Q: What surface does this 72-residue minibinder cover on its target, a bacterial ChrR-like cupin domain-containing protein?

The target sequence is: MLDEAVNCNSMEWQEAGEPYYRGTQIKILREDKDGRSVILKLPKGFRMEGHTHIHNEQHFILKGQYEMNGQVFSQGTYQLIHTDMTHGPFTSETGAEVLIIWQKS

The starting binder is: QIFRSRRELRRAVRRVIRLLNRVLGTDYTEDDVEVIIFPVYDPDPDKIRYEYKNGYLIVIVGGRKFHVTPKI

Structure prediction before any mutation:
Amino acid sequence: MLDEAVNCNSMEWQEAGEPYYRGTQIKILREDKDGRSVILKLPKGFRMEGHTHIHNEQHFILKGQYEMNGQVFSQGTYQLIHTDMTHGPFTSETGAEVLIIWQKS
Amino acid sequence: QIFRSRRELRRAVRRVIRLLNRVLGTDYTEDDVEVIIFPVYDPDPDKIRYEYKNGYLIVIVGGRKFHVTPKI
């Protein structure tokens, strides 16, 4: 089995779709039973209501910023999102690009 | 909090995945799906309402909306 590499700059953005805010785009770097890694592009004016995920997620902000619970998280921020906690609402006036990785167990 | 405990969350998700599997004739596990869960107004929380379309399942039960997408 070879190491896997992808350059996201050679990929096309796709619409993320429901339940994400209209105009949210995604690049899927990896998606299989062992894990999922994506870049999510939040448009200007992005909003997402408070919600819960079933897996822990790691966020790393590549560009721009988002706000959650009155706190602003900007480029270079790492955030661990726990499964049994409600997260958000999220907003982003400026837009953002966020690396998101979830892990099995 | 949408759920009072991790056990309650896991129980609810297993129920929803079983429904997905009945609808699709599949055997997906938690690792095969993305599930995002929102609180929702639900006047009849004991009843399950669901719709499968556009590659995802929406389930409303117990005051919660589950957006379930198989990862393939």

A: It covers mostly loops, centred on the target's stretch from Met48 to His55. Around this lie the target's Glu18 and Pro19, its Thr83 to Thr86 loop, and a charged patch that includes Glu31, Lys33, Arg36 and Lys104. The structures and binding effects described here, however plausible, are computed rather than measured.

Q: Each trial is compared with the baseline, the best design so far. What does Leu9→Lys do in the binder's first helix?

A: It is predicted to bind more tightly and becomes the baseline. Leucine rests against the target's Thr52, whereas lysine hydrogen bonds to Thr52 and to the target backbone at His53 and Thr83. The site seems to suit a long side chain with a donor at its tip. Binder Ile2, Phe3 and Ile37 also settle against Thr52, although hydrogen bonds to the target's Thr86 are lost.

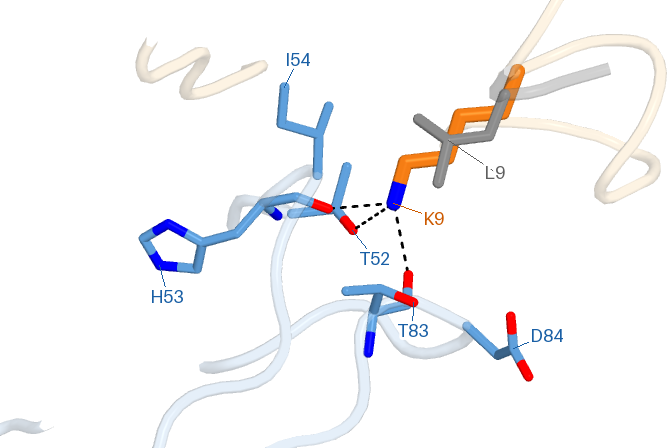
Leu9→Lys, with the old side chain gray, the new one orange, and target residues including Thr52, His53 and Thr83 blue. Each close-up shows one of several predicted models, with close polar atoms joined by dashes; the discussion ignores those that don't recur across predictions.

Q: How about Lys71→Phe, in the binder's C-terminal loop?

A: By the model, it is far less likely to bind. Lysine forms a salt bridge with the target's Glu31 and lies against the target's Arg36 despite their like charges. Phenylalanine removes both charge and hydrogen bonding, which may matter on so polar a patch, but the variant cannot be placed reliably.

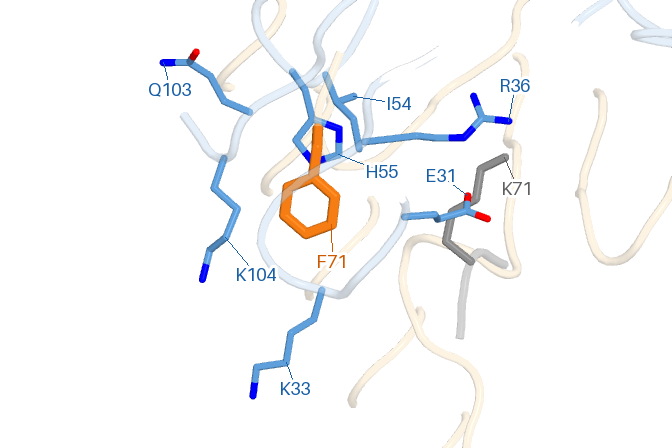
Lys71→Phe, laid onto the baseline's pose, near target Glu31, Lys33 and Arg36.

Q: And Ile72→Tyr, at the very end of the chain?

A: Predicted binding is about the same, so the baseline keeps isoleucine. The old side chain grazes the target's Lys33 and the new one grazes its Asp32. Neither seems engaged enough here to make a difference.

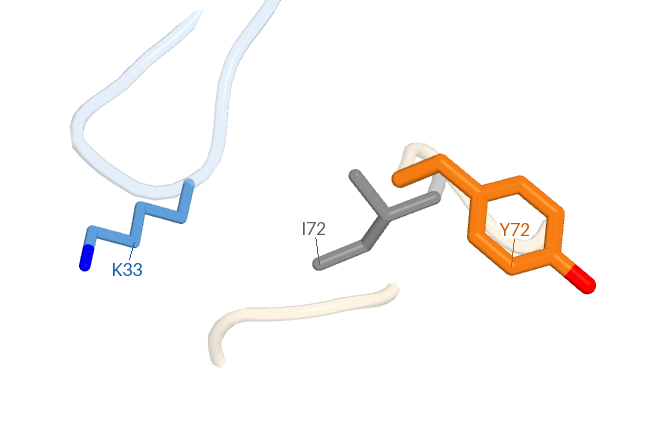
Ile72→Tyr beside target Lys33.

Q: What happens with Glu34→Gln in the binder's first strand?

A: It performs about equally in silico, and glutamate stays. A hydrogen bond to the target's His55 gives way to glancing contact with its His53, Ile54, His55 and Trp102, while binder Ile72 gains packing on target Gly35 and His55. The negative charge appears dispensable in this baseline.

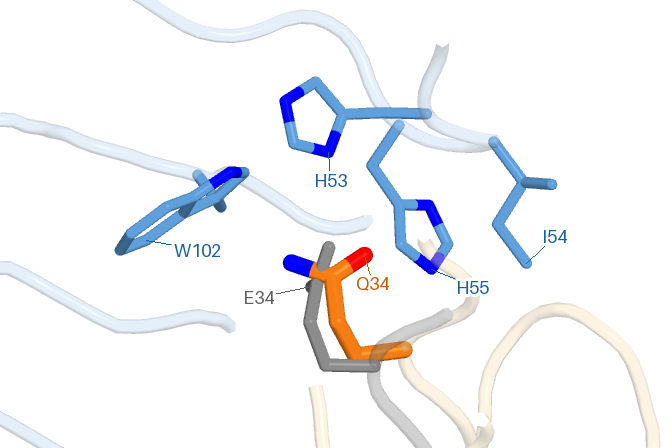
Glu34→Gln among target His53, Ile54, His55 and Trp102.

Q: What about Tyr56→Phe, in the third strand?

A: The model finds it about as likely to bind, and the baseline stands. Both rings lean on the target's Glu18, which suggests that the tyrosine hydroxyl adds little.

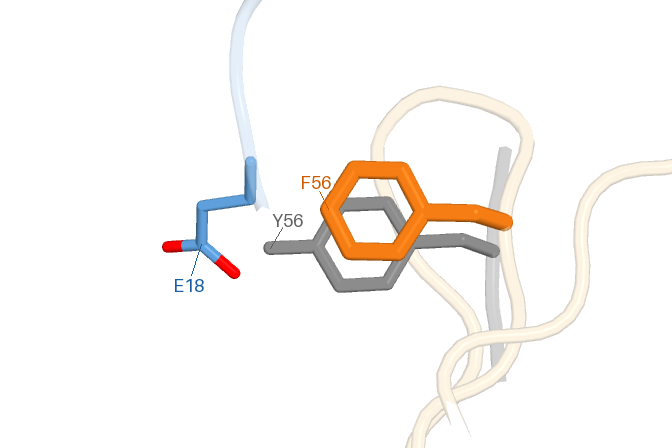
Tyr56→Phe next to target Glu18.

Q: How does Phe38→Val, in the first strand, fare?

A: It is predicted to bind far more weakly. Phenylalanine spans the target's Pro19, Met48 and His51, but valine reaches only His51, and binder Ile2 also loses touch with target Thr86. A broad ring can cover proline, methionine and histidine together, so being hydrophobic is probably not enough without that reach.

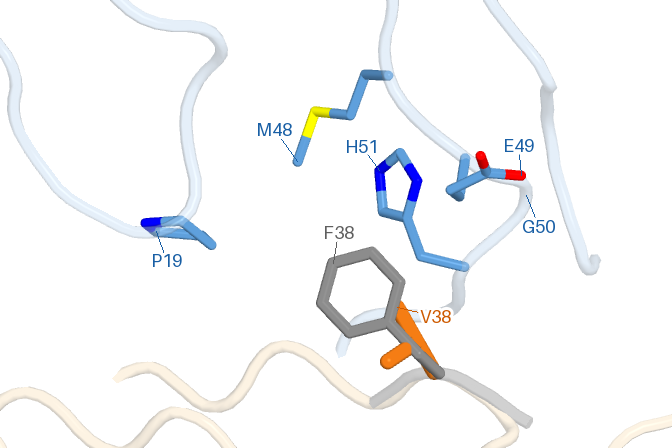
Phe38→Val with target Pro19, Met48 and His51.

Q: Ile2→Leu swaps one isomer for another in the N-terminal loop. What is the result?

A: It underperforms in silico. Isoleucine fits against the target's His51, Thr52 and Thr86, while leucine keeps only Thr52, and binder Phe3 loses its own packing there. Branching close to the backbone seems to fill this spot better.

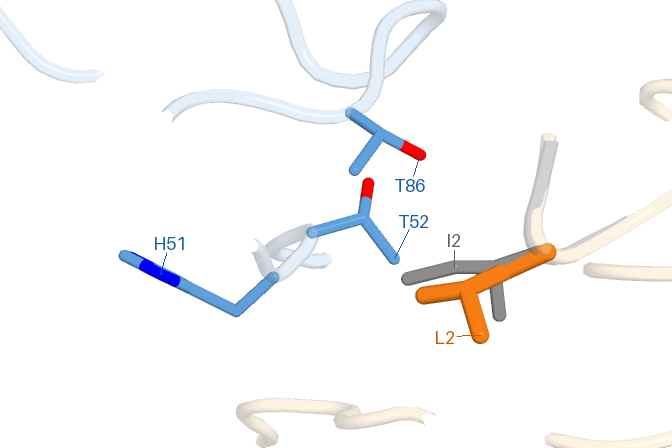
Ile2→Leu with target His51, Thr52 and Thr86.

Q: Back in the first strand, what does Glu34→Met do?

A: The variant is much less likely to bind, by the model. Methionine has no polar tip to reproduce glutamate's hydrogen bond with the target's His55, and no dependable bound arrangement emerges. Since glutamine is tolerated, lost polarity is a likelier cause than lost charge.

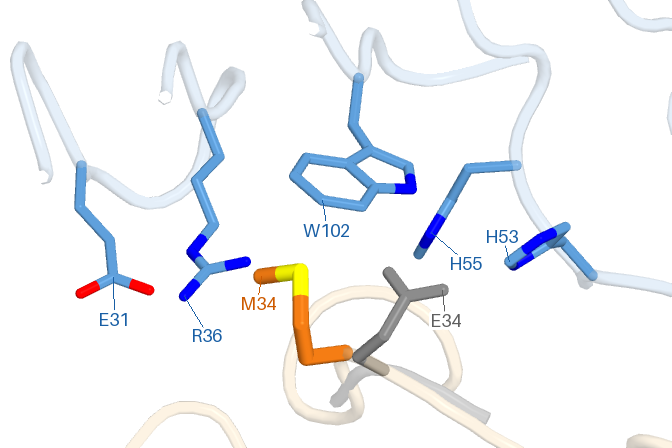
Glu34→Met, laid onto the baseline's pose, near target Arg36, His55 and Trp102.

Q: And Tyr56→Gln in the third strand?

A: It outperforms the baseline in silico and is carried forward with Lys9. Where the ring lies against the target's Glu18, glutamine hydrogen bonds to that residue's backbone. Binder His67 gives up its own bond and packing with Glu18, so the amide may simply be the better partner for this loop, in a role that neither aromatic ring fills.

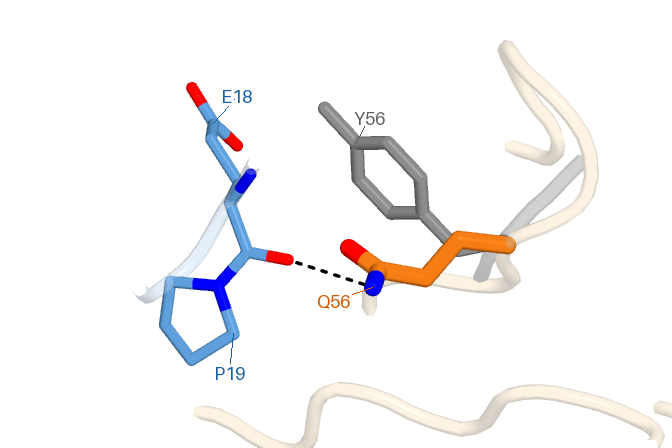
Tyr56→Gln beside target Glu18 and Pro19.

Q: What follows from His67→Leu, in the fourth strand?

A: It is predicted to bind more weakly. Either side chain touches the target's Pro19, but with leucine, binder Gln56 loses its bond to target Glu18 and binder Lys71 its salt bridge to target Glu31. Histidine may help hold other interface residues in position.

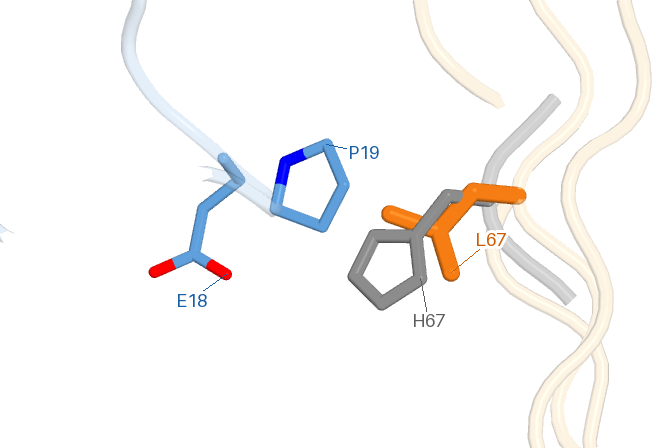
His67→Leu beside target Glu18 and Pro19.

Q: What does Ile72→Tyr do at the chain's end, now that the baseline carries Gln56?

A: This time it is more likely to bind, by the model, and it joins the baseline. Both side chains rest on the target's Asp32 and Lys33, so the visible differences lie elsewhere. Binder Asp31 gains a salt bridge to target Lys104, and binder Glu34 settles against target Arg36 and Trp102. Binder Lys71 loses its salt bridge with target Glu31, but also its close approach to the like charge of Arg36. The benefit seems indirect and, given the earlier neutral result, dependent on context.

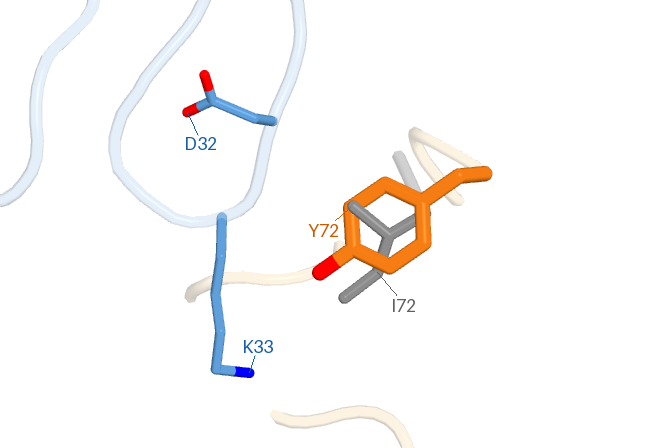
Ile72→Tyr with target Asp32 and Lys33.

Q: How does Lys9→Met in the first helix compare?

A: It underperforms by a wide margin in silico. Methionine touches the target's Thr83 but makes none of lysine's hydrogen bonds to target Thr52, His53 and Thr83. New polar contacts from binder Arg10 and Glu34 do not compensate. With length roughly preserved, the amino group looks like the important feature.

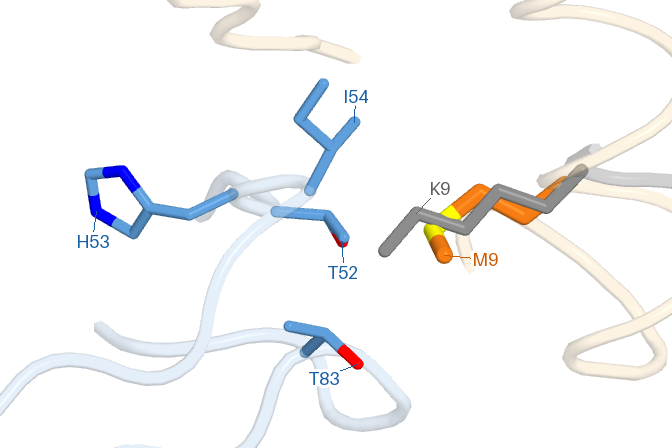
Lys9→Met with target Thr52, His53, Ile54 and Thr83.

Q: What about Val33→Gln, in the first strand?

A: The model makes it far less likely to bind. Valine only brushes the target's Ile54 and His55, and the variant has no trustworthy placement, so contacts do not explain the result. Valine favors strands and may support the binder's own shape here.

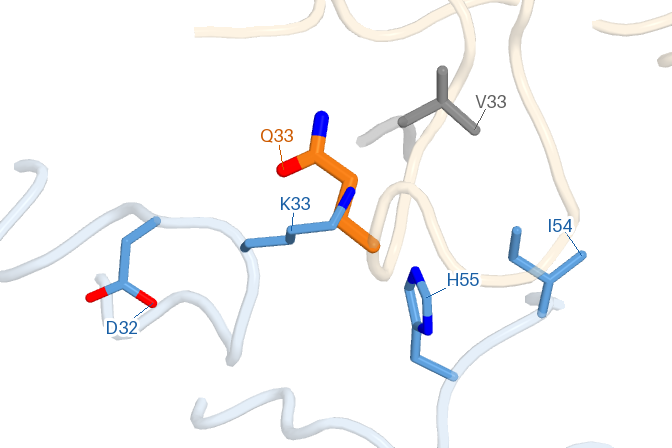
Val33→Gln, laid onto the baseline's pose, near target Asp32, Lys33, Ile54 and His55.

Q: And Thr29→Tyr, in the loop leading to that strand?

A: Predicted binding is weaker. Neither residue keeps a consistent contact with the target, so the interface offers no explanation.

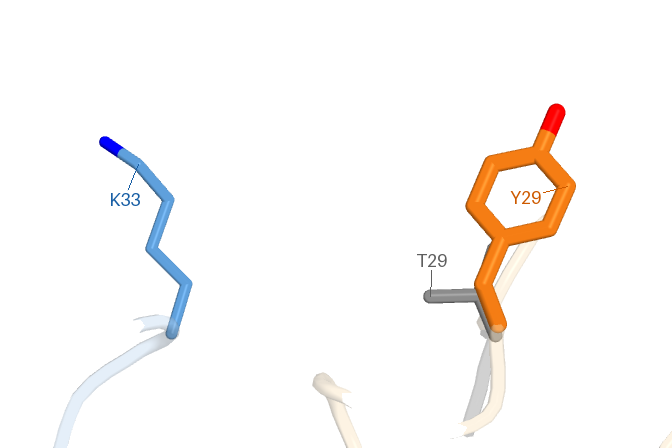
Thr29→Tyr with target Lys33.

Q: What does Phe3→Trp do in the N-terminal loop?

A: It is predicted to bind much more weakly. Phenylalanine only skims the target's Thr52, whereas tryptophan presses against it and hydrogen bonds to it. Meanwhile binder Lys9 loses its bond to that threonine, and binder Ile37 its packing. The larger ring seems to gain its contacts by displacing more useful ones.

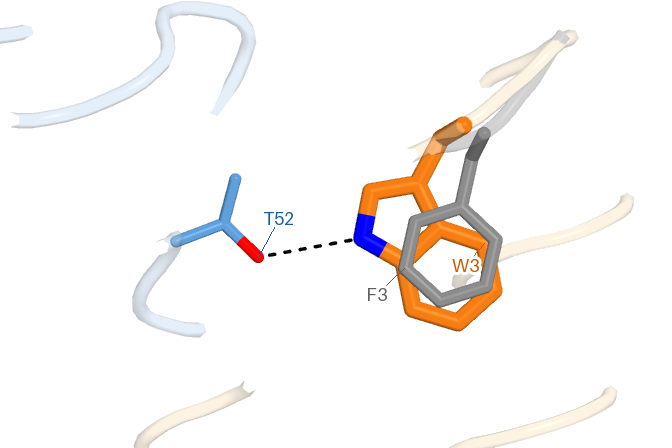
Phe3→Trp beside target Thr52.

Q: Glu34→Asp shortens that first-strand side chain by one carbon. How does it fare?

A: It underperforms heavily in silico. Glutamate lies along the target's Arg36 and Trp102, while aspartate makes a salt bridge with Arg36 instead. The binder shifts on the target, and its Lys71 loses a hydrogen bond to the backbone of target Asp32. Taken with glutamine and methionine, this suggests that the position needs both length and a polar end.

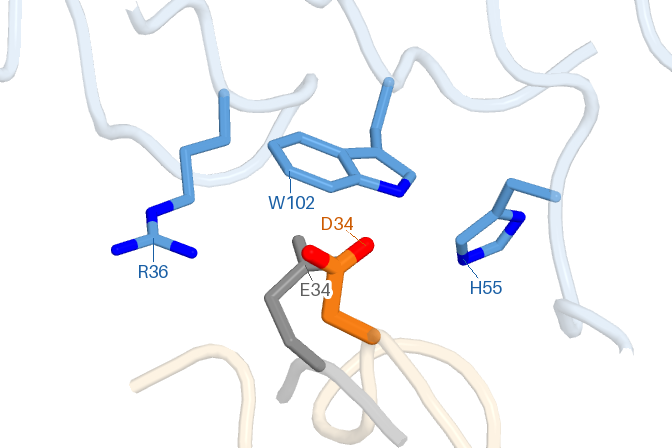
Glu34→Asp with target Arg36, His55 and Trp102.

Q: What if Lys9→Leu restores the helix's starting residue?

A: That design is far less likely to bind, by the model. Lysine's hydrogen bonds are replaced by simple packing on the target's Thr52. Binder Ile2 regains a backbone bond to target Thr86, but it and binder Ile37 come away from Thr52, and binder Tyr72 from target Asp32. As with methionine, a nonpolar side chain seems a poor match for these polar groups.

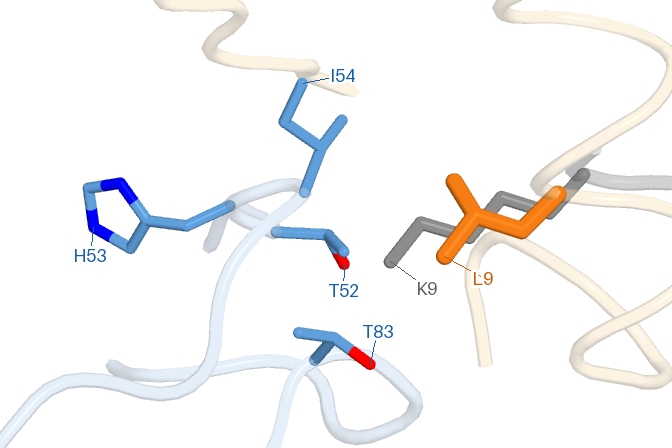
Lys9→Leu with target Thr52, His53, Ile54 and Thr83.

Q: And Val13→Met, one turn along the same helix?

A: It is expected to bind far more weakly. Both residues contact the target's Ile54, but with methionine the backbone of binder Glu30 loses its bond to target His55, and binder Glu34 leaves target Trp102. The longer side chain may wedge the neighboring surfaces apart.

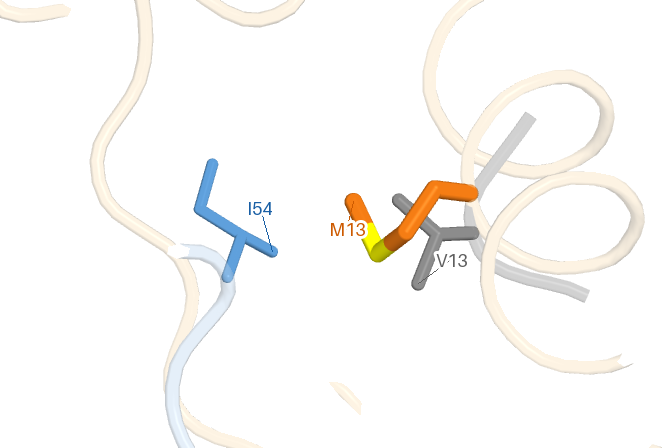
Val13→Met against target Ile54.

Q: Which design ranks highest overall?

A: The one carrying Leu9→Lys + Tyr56→Gln + Ile72→Tyr. It far outperforms the start in silico, and its interface is modelled with confidence.

Its sequence is: QIFRSRREKRRAVRRVIRLLNRVLGTDYTEDDVEVIIFPVYDPDPDKIRYEYKNGQLIVIVGGRKFHVTPKY

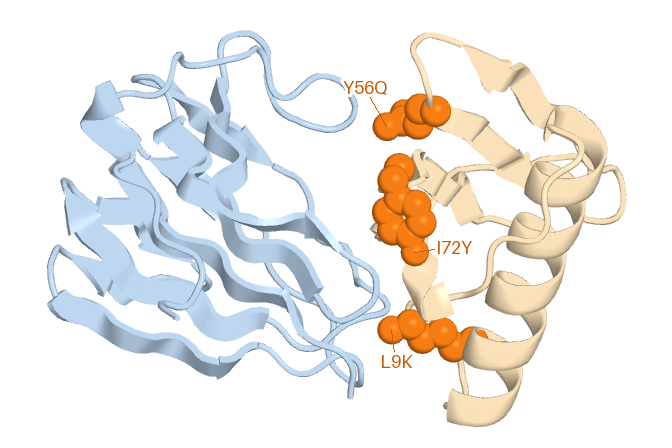
The whole final complex, with the target pale blue, the binder pale orange, and binder Lys9, Gln56 and Tyr72 as orange spheres.

Q: So what does this target want from a binder?

A: The predictions favor a closely fitted hydrophobic centre with well-placed polar groups around it. The binder's first strand supplies Val35 against target Ile54, Ile36 against target Pro19, Tyr20, His51 and His53, and a backbone hydrogen bond from Ile37 to target Thr52. A broad ring at binder position 38, isoleucine at 2 and compact valine at 13 complete the packing.

Among polar residues, they favor lysine at binder position 9 for the target's Thr52 and nearby backbone, glutamine at 56 for the backbone of target Glu18, and histidine at 67. Binder position 34 suits a polar side chain of glutamate's length, and Lys71 and Tyr72 suit the target's Glu31 to Lys33 stretch. Salt bridges join binder Arg6 to target Asp84 and binder Asp31 to target Lys104.

The predictions argue against nonpolar replacements at binder positions 9, 34, 67 and 71, shorter side chains at 34 and 38, and extra bulk at 3 and 13. They also favor keeping binder Thr29 and Val33, even though these have little contact with the target.